# Fitting a nanobody to a type 11 methyltransferase

An arginine near the end of a helix stood out on this target, a type 11 methyltransferase from Actinomycetes: it met an aspartate, a leucine and a lysine from the starting nanobody's CDR2. CDR1 and CDR3 touched the same helix and reached across to several strands. All structures here were predicted, and every effect on binding was computed from them rather than measured.

Target sequence: MNEGYVEGFAQAYDRFWHPYPNKSAKALLKLVRSAAPQARRVLDVGCGTGIVAEHFLQAGFGVTGIDRSPAMLALARARLGDGPALYEADAADFTMDEQFPVVVSTYDIPNHLDDLDRVAAYLGCVYRATAPGGLFAFDIATVEGLRGMNKVQIRDTEEAILLFRGALNEAAGLGFYRISGVVQAADGRYDRFETTMTNIVVPVDRVLSLMADTGWVDSYVASPDDLLTPLPEPPEDLPHLYLVGHKQA

Starting nanobody: QVQLVESGGGLVQAGGSLRLSCAASGFTLGIYLMAWYRQAPGKQRELVAAILRDGKITYADFVKGRFTISRGNAKNTVYLQMNSLSVEDTAVYYCATVIMLFPSIAEQYWGQGTQVTVSS

Computed backbone of the complex, before any changes:
């Protein structure tokens, strides 16, 4: 028997973009407890909706978050309450008044930057915000992950009929992702909806090279499922990877 | 584009109750947050209560269980039930929403505000 329920746009949207932020937060906490057991403070660069930051807050950390979007910071404030410090800042162009023993950055921030020069700037900004002996963990979508954009998906629900269309131009190093269709308004009529996002290809070997050039040491690539175990070479078939770097004491 | 219209403000005696309403119109499908803020004379605007898409509700510490945020049947309406009001609750109350277009792209919108005045 079908349940008679159709997944709403909000639920489908959340599952489509970031279905596992709680798993990411748990993996990051495990890394931090093992690799930086004395750390009591964390900087969340690109904190977005605040889900990862909430996990650190609940684990007893002092949390500071930055995001360039005032609207995202409103979401993070609503999730985190009044305790954590939240600042409007560009991940590739910021300065903090203090340094942090741990910096985390999720949601593929490097892929959302304009180019690899901006990725280098991001790595530099975080480096300056990281305390001596500190660590940095961040994720990227790989080329294999972005190739998953080369498809059309349809969601047909009572609330919305949506087309999800992605295309990756590997030669240009640029991806496009478009959501379009109709969504049900409060009065039961359907309004046209459309929006488009772009991503850049961020080759893992180039990111490791930029980390080394910036001054990060003991850097490695890891599976999202185990941030403590370096992969011997970046696996070409993983759609999503973490990178971990350290600042010398 | 989203428009927010608040209603339900007014004058109430201390200890009394008031229910604020906020209705969103326009592109409401992407609503990820609906919230109430307030601004008392000479003070900065501050969060009162918020409800997120995933159902998480947050209240400012000064609420102390006196206020309840809830959603109406129409999904794009939010209420603030305010009980045990004191003169310190006198402020303009604003409805706000955040629309998520992509996981990395969001927009915030504000209502015009509704005055709440608590007399002793």
């Amino acid at each position: 028997m079908n349940e008679g329920y159709v997944e709403g746009f909000a639920q489908a949207y959340d599952r489509f973009w970031h279905p596992y932020p709680n798993k990411s937060a748990k993996a990051l906490l495990k890394l931090v407890r093992s690799a930086a057991p004395q750390a009591r403070r964390v900087l969340d660069v690109g904190c977005g909706t605040g889900i990862v930051a909430e996990h650190f807050l609940q684990a007893g950390f002092g949390v500071t978050g930055i995001d360039r979007s005032p609207a995202m910071l409103a979401l993070a404030r609503a999730r985190l309450g009044d305790g954590p410090a939240l600042y409007e800042a560009d991940a590739a162009d910021f300065t903090m008044d203090e340094q942090f023993p741990v910096v985390v950055s999720t949601y593929d921030i490097p892929n959302h930057l304009d180019d690899l020069d901006r990725v280098a700037a991001y790595l530099g900004c975080v480096y300056r915000a990281t305390a001596p002996g500190g660590l940095f963990a961040f994720d990227i979508a790989t080329v294999e992950g972005l190739r998953g954009m080369n498809k059309v998906q349809i969601r047909d629900t009572e609330e919305a009929i949506l087309l999800f269309r992605g295309a990756l131009n590997e030669a240009a190093g640029l991806g496009f992702y478009r959501i379009s269709g109709v969504v049900q308004a409060a009065d039961g009529r359907y309004d046209r909806f459309e929006t488009t996002m772009t991503n850049i290809v961020v080759p893992v070997d180039r990111v490791l090279s930029l980390m080394a050039d910036t001054g990060w040491v003991d850097s490695y690539v890891a599976s999202p499922d185990d941030l403590l175990t370096p992969l011997p070479e970046p696996p070409e078939d993983l759609p999503h990877l973490y990178l971990v770097g350290h600042k010398q004491a | 584009q989203v428009q927010l219209v608040e209603s339900g403000g007014g004058l109430v005696q201390a200890g009394g109750s008031l229910r604020l309403s906020c209705a969103a119109s326009g592109f409401t499908l992407g609503i990820y947050l609906m919230a109430w803020y307030r601004q008392a004379p000479g003070k900065q605007r501050e969060l009162v209560a918020a409800i997120l898409r995933d159902g998480k509700i947050t209240y400012a510490d000064f609420v102390k269980g006196r206020f309840t945020i809830s959603r109406g049947n129409a999904k794009n309406t939010v209420y603030l039930q305010m009980n045990s009001l004191s003169v310190e609750d006198t402020a303009v109350y604003y409805c706000a929403t955040v629309i998520m277009l992509f996981p990395s792209i969001a927009e915030q919108y504000w209502g015009q505000g509704t005055q709440v005045t608590v007399s002793s």

Numbering is sequential along each chain, with no antibody scheme. Each trial was made on the current lead, the best design up to that point.

## CDR1 and CDR2 on the helix, CDR3 on the strands

Trial 1 made Y32→E in CDR1, where the tyrosine lay against target L75. The variant was a better predicted binder and became the current lead. The glutamate still touched L75, and binder M100 picked up target T49. An aromatic ring was apparently unnecessary here, though the contacts did not clearly explain the gain.

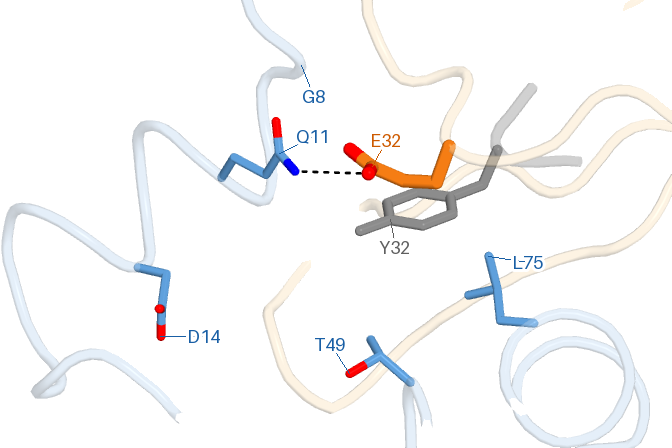
Y32→E near target L75 and T49, with the old side chain gray, the new one orange and target residues blue. Dashes in these pictures mark polar contacts in a single prediction; the text goes by what most predictions agree on, which may be fewer bonds.

Trial 2 combined K56→A/F102→Y. The CDR2 lysine had formed a salt bridge with target E54 and a hydrogen bond to the R79 backbone, while the CDR3 phenylalanine lay among target Y177, I179, T195, T196 and M197. The result was a poorer predicted binder. Alanine made no lasting contact, and tyrosine traded both threonines for target Y13. Either the lost bridge or the added hydroxyl could have been responsible.

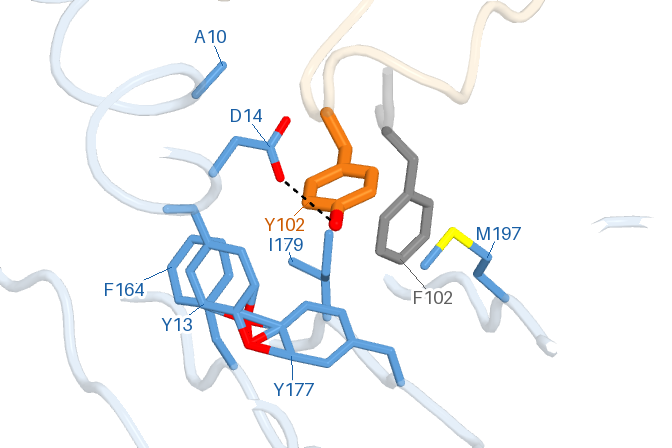
F102→Y with target Y13, Y177, I179 and M197.

In trial 3, L52→K replaced a CDR2 leucine that rested on target A78 and R79. This gave a far poorer predicted binder, which could not be placed reliably on the target. Putting a charge into a nonpolar contact was the likely cost.

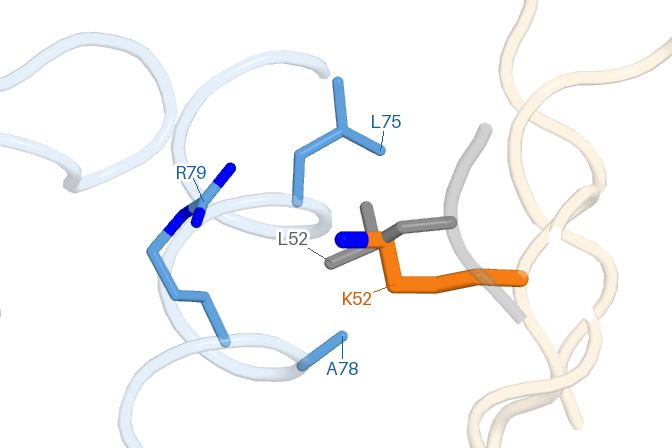
L52→K beside target L75, A78 and R79.

Trial 4, F102→E, changed only the ring lying among target Y177, I179 and T195 to M197. It produced a poorer predicted binder. Glutamate hydrogen-bonded to target Y13 and still touched M197, but left the rest of the patch. The new bonds probably could not repay the lost hydrophobic packing.

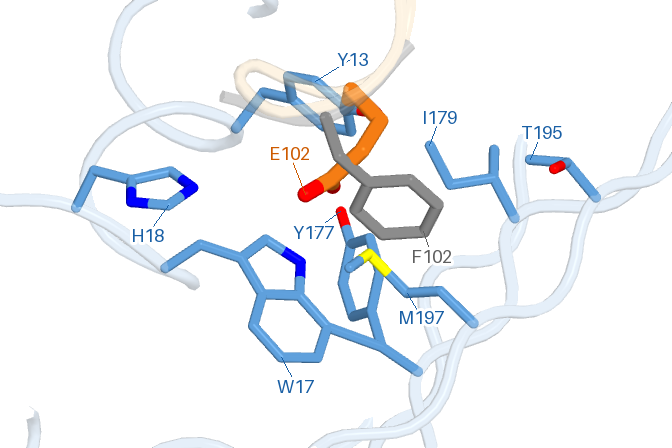
F102→E with target Y13, Y177, I179, T195 and M197.

Trial 5 introduced L33→D in CDR1, where leucine covered target A74, L75 and A78. A far poorer predicted binder resulted, with no dependable binding geometry. Those nonpolar side chains presumably offered a carboxylate nothing in exchange for the water it would have to shed.

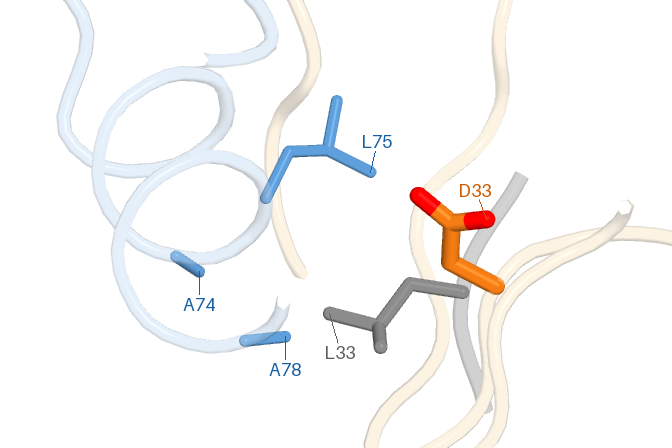
L33→D, laid onto the earlier design's pose, with target A74, L75 and A78.

## Around the two ends of the helix

Trial 6 made A106→V at a CDR3 alanine touching target A71 and M72. It was a comparable predicted binder, so the current lead stayed. Valine kept both partners while contacts elsewhere were gained and lost, suggesting room for a little more bulk but no reward for it.

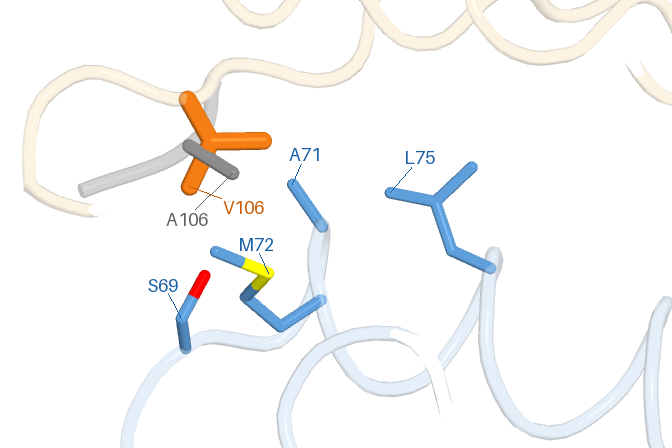
A106→V near target S69, A71, M72 and L75.

Trial 7 paired T58→D/F102→Y. The CDR2 threonine had touched target A78 and hydrogen-bonded to its backbone, and the phenylalanine occupied the strand patch around target I179. Together the edits made a poorer predicted binder. Aspartate lost the hydrogen bond and sat near the like charge of target D82. Tyrosine bonded to target D14 but left I179, T195 and T196. Repulsion and lost packing were both plausible causes, and the trial could not separate them.

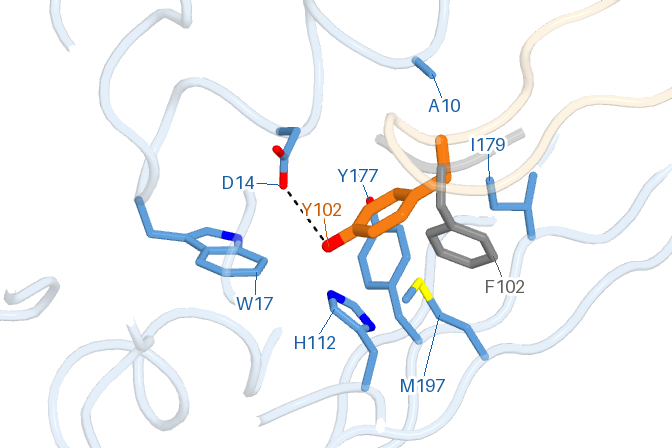
F102→Y with target D14, Y177, I179 and M197.

In trial 8, L52→E/Q108→V changed the leucine on target A78 and R79 and a CDR3 glutamine on target A71. This was a far poorer predicted binder, too uncertainly positioned for its contacts to be read. Neither edit was isolated, but alongside trial 3 the result suggested that binder position 52 disfavored either charge, even with an arginine nearby.

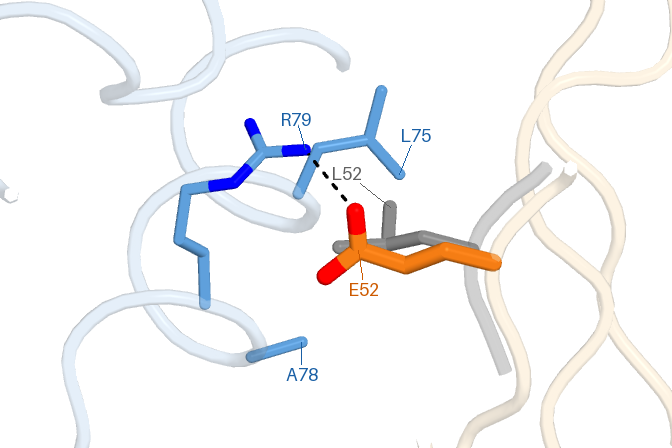
L52→E beside target L75, A78 and R79.

Trial 9, D54→N, neutralized the CDR2 aspartate that formed a salt bridge with target R79. Predicted binding was about the same, and the edit was not kept. Asparagine found no steady partner, so the bridge may have been worth little, as is common for ion pairs exposed to water.

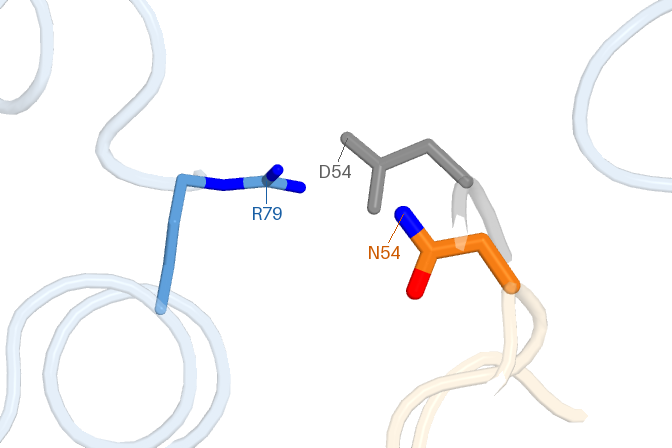
D54→N next to target R79.

## The flanks of CDR1 and CDR3

Trial 10 made F27→L in CDR1, where the ring leaned on target L162, V183 and F193. The variant was neither a better nor a poorer predicted binder, and the phenylalanine stayed. Leucine retained V183 and F193, so a smaller hydrophobic group seemed sufficient.

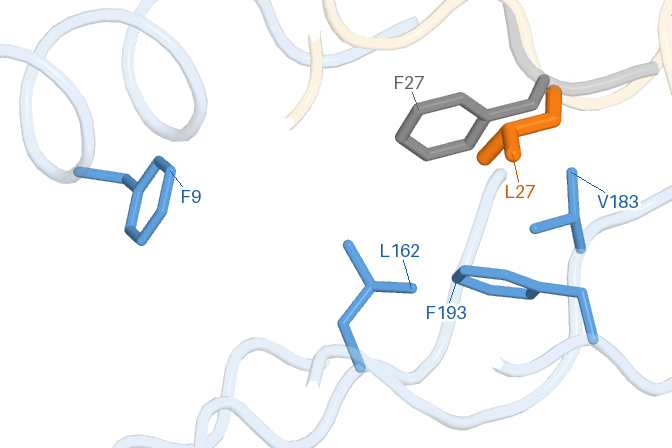
F27→L with target F9, L162, V183 and F193.

In trial 11, I105→V shortened a CDR3 side chain touching target M197. As a predicted binder it was roughly level with the current lead, which it did not replace. Valine still reached M197, suggesting that the extra carbon contributed little.

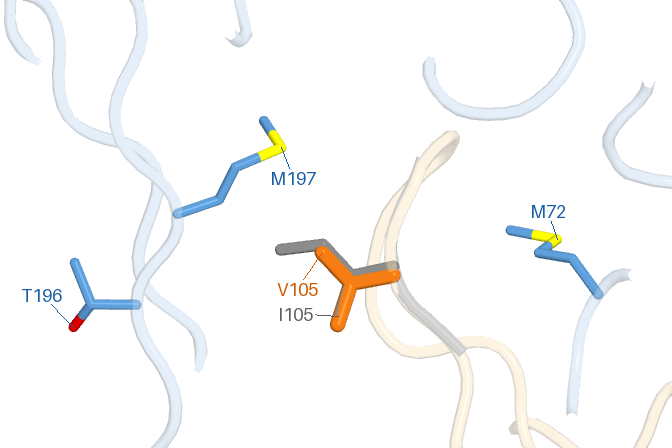
I105→V near target M72, T196 and M197.

Trial 12 returned to the alanine on target A71 and M72 with A106→Y. It yielded a poorer predicted binder. The ring met target T49, M72 and L75, but the nanobody shifted, separating binder F27 from target F193, binder D54 from target R79 and binder M100 from target T49. A space that accepted valine was probably too tight for tyrosine.

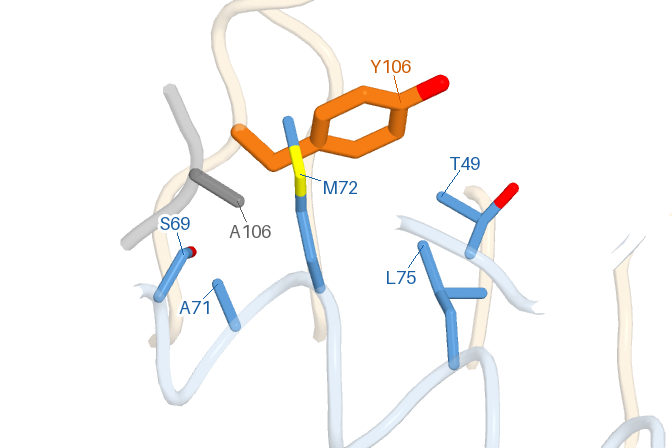
A106→Y among target T49, A71, M72 and L75.

Trial 13 combined L29→H/S104→D. The CDR1 leucine had only grazed target G8, F9, R155, A160 and L162, while the CDR3 serine hydrogen-bonded to target H112. The pair gave a poorer predicted binder. Aspartate kept that bond, histidine brushed target R155, F164 and I179, and binder F27 lost target V183 and F193. A disturbed CDR1 was one possible cause, though the new charge in CDR3 could also have mattered.

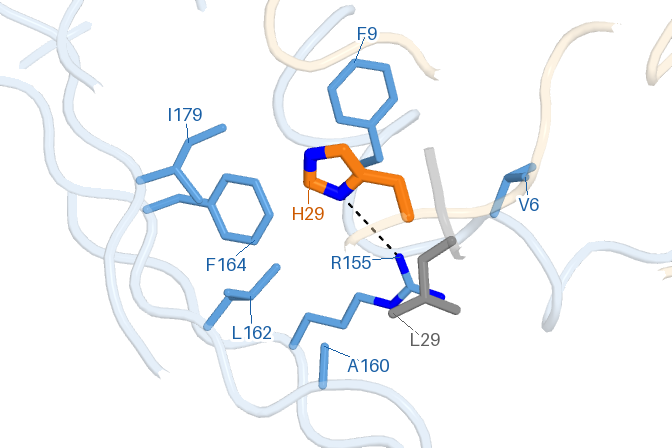
L29→H with target F9, R155, L162, F164 and I179.

## CDR3 from base to tip

In trial 14, V98→S replaced a valine at the base of CDR3 that sat against target A71 and L75. The variant was a far poorer predicted binder. Serine kept both neighbors and even hydrogen-bonded to the A71 backbone, but a small polar group probably covered this nonpolar surface much less well.

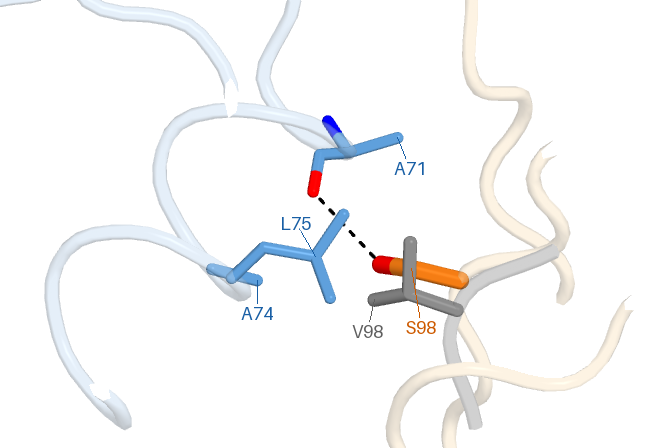
V98→S beside target A71, A74 and L75.

Trial 15 made I105→Q/Q108→L, where the isoleucine had touched target M197 and the glutamine target A71. A better predicted binder emerged, and both edits joined E32 in the current lead. Binder Q105 only skimmed target M72 and T195 to M197, while L108 rested on A71. Leucine may have suited the alanine's methyl group better, but neither edit was tested alone.

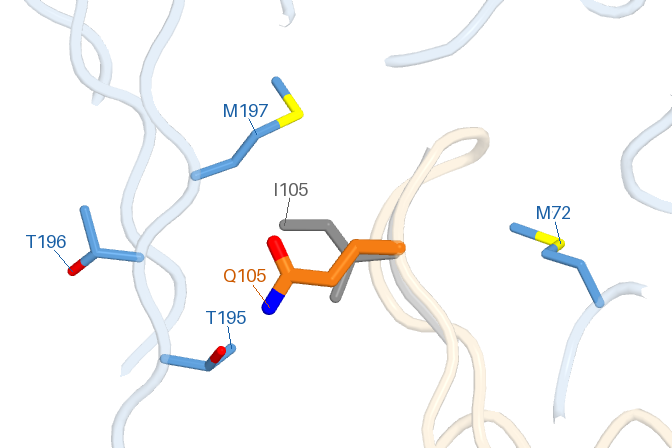
I105→Q near target M72, T195, T196 and M197.

Trial 16 enlarged two CDR3 residues with V98→L/L101→W. The valine had contacted target A71 and L75, and the leucine target F9, F193 and T195. This made a far poorer predicted binder and was dropped. Binder L98 kept both helix partners but W101 lost F9, while binder L33 and S104 came away from target A74 and H112, respectively. Crowding by either larger side chain was a plausible cause.

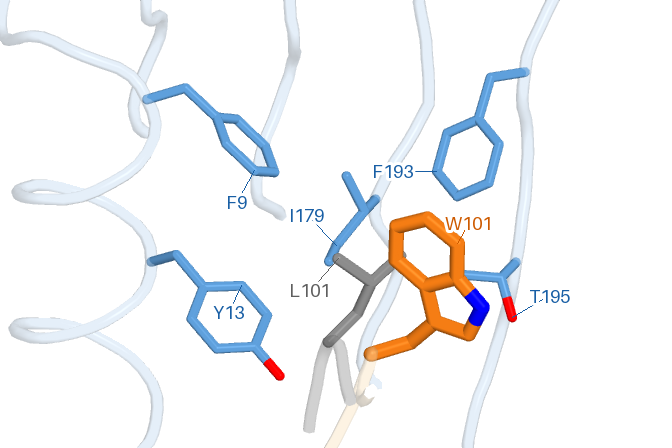
L101→W with target F9, F193 and T195.

## The whole interface

The best design overall came from trial 15 and carried Y32→E/I105→Q/Q108→L. It was a far better predicted binder than the start, with moderate confidence in its modelled interface.

Final nanobody: QVQLVESGGGLVQAGGSLRLSCAASGFTLGIELMAWYRQAPGKQRELVAAILRDGKITYADFVKGRFTISRGNAKNTVYLQMNSLSVEDTAVYYCATVIMLFPSQAELYWGQGTQVTVSS

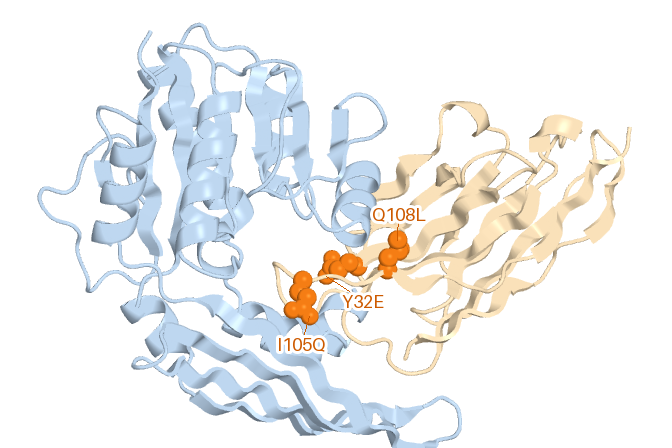
The final complex, with the target pale blue, the binder pale orange and the side chains from Y32→E/I105→Q/Q108→L as orange spheres.

The predictions favored nonpolar side chains against the target helix from A71 to R79: leucine at binder positions 33 and 52, and valine at 98. On the strand patch around target Y177, I179 and M197, they favored phenylalanine at binder position 102. Binder K56 and T58 supplied polar contacts that seemed worth keeping, although each was changed only alongside another edit.

Elsewhere on the binder, the predictions preferred glutamate to tyrosine at 32, favored Q105 and L108 as a pair, and accepted leucine at 27, asparagine at 54 and valine at 106. They disfavored charge at 33, 52 or 102, serine at 98, a bulky ring at 106, and enlarging 98 and 101 together. At 98 and 102, a new hydrogen bond did not appear to replace a well-fitted hydrophobic side chain.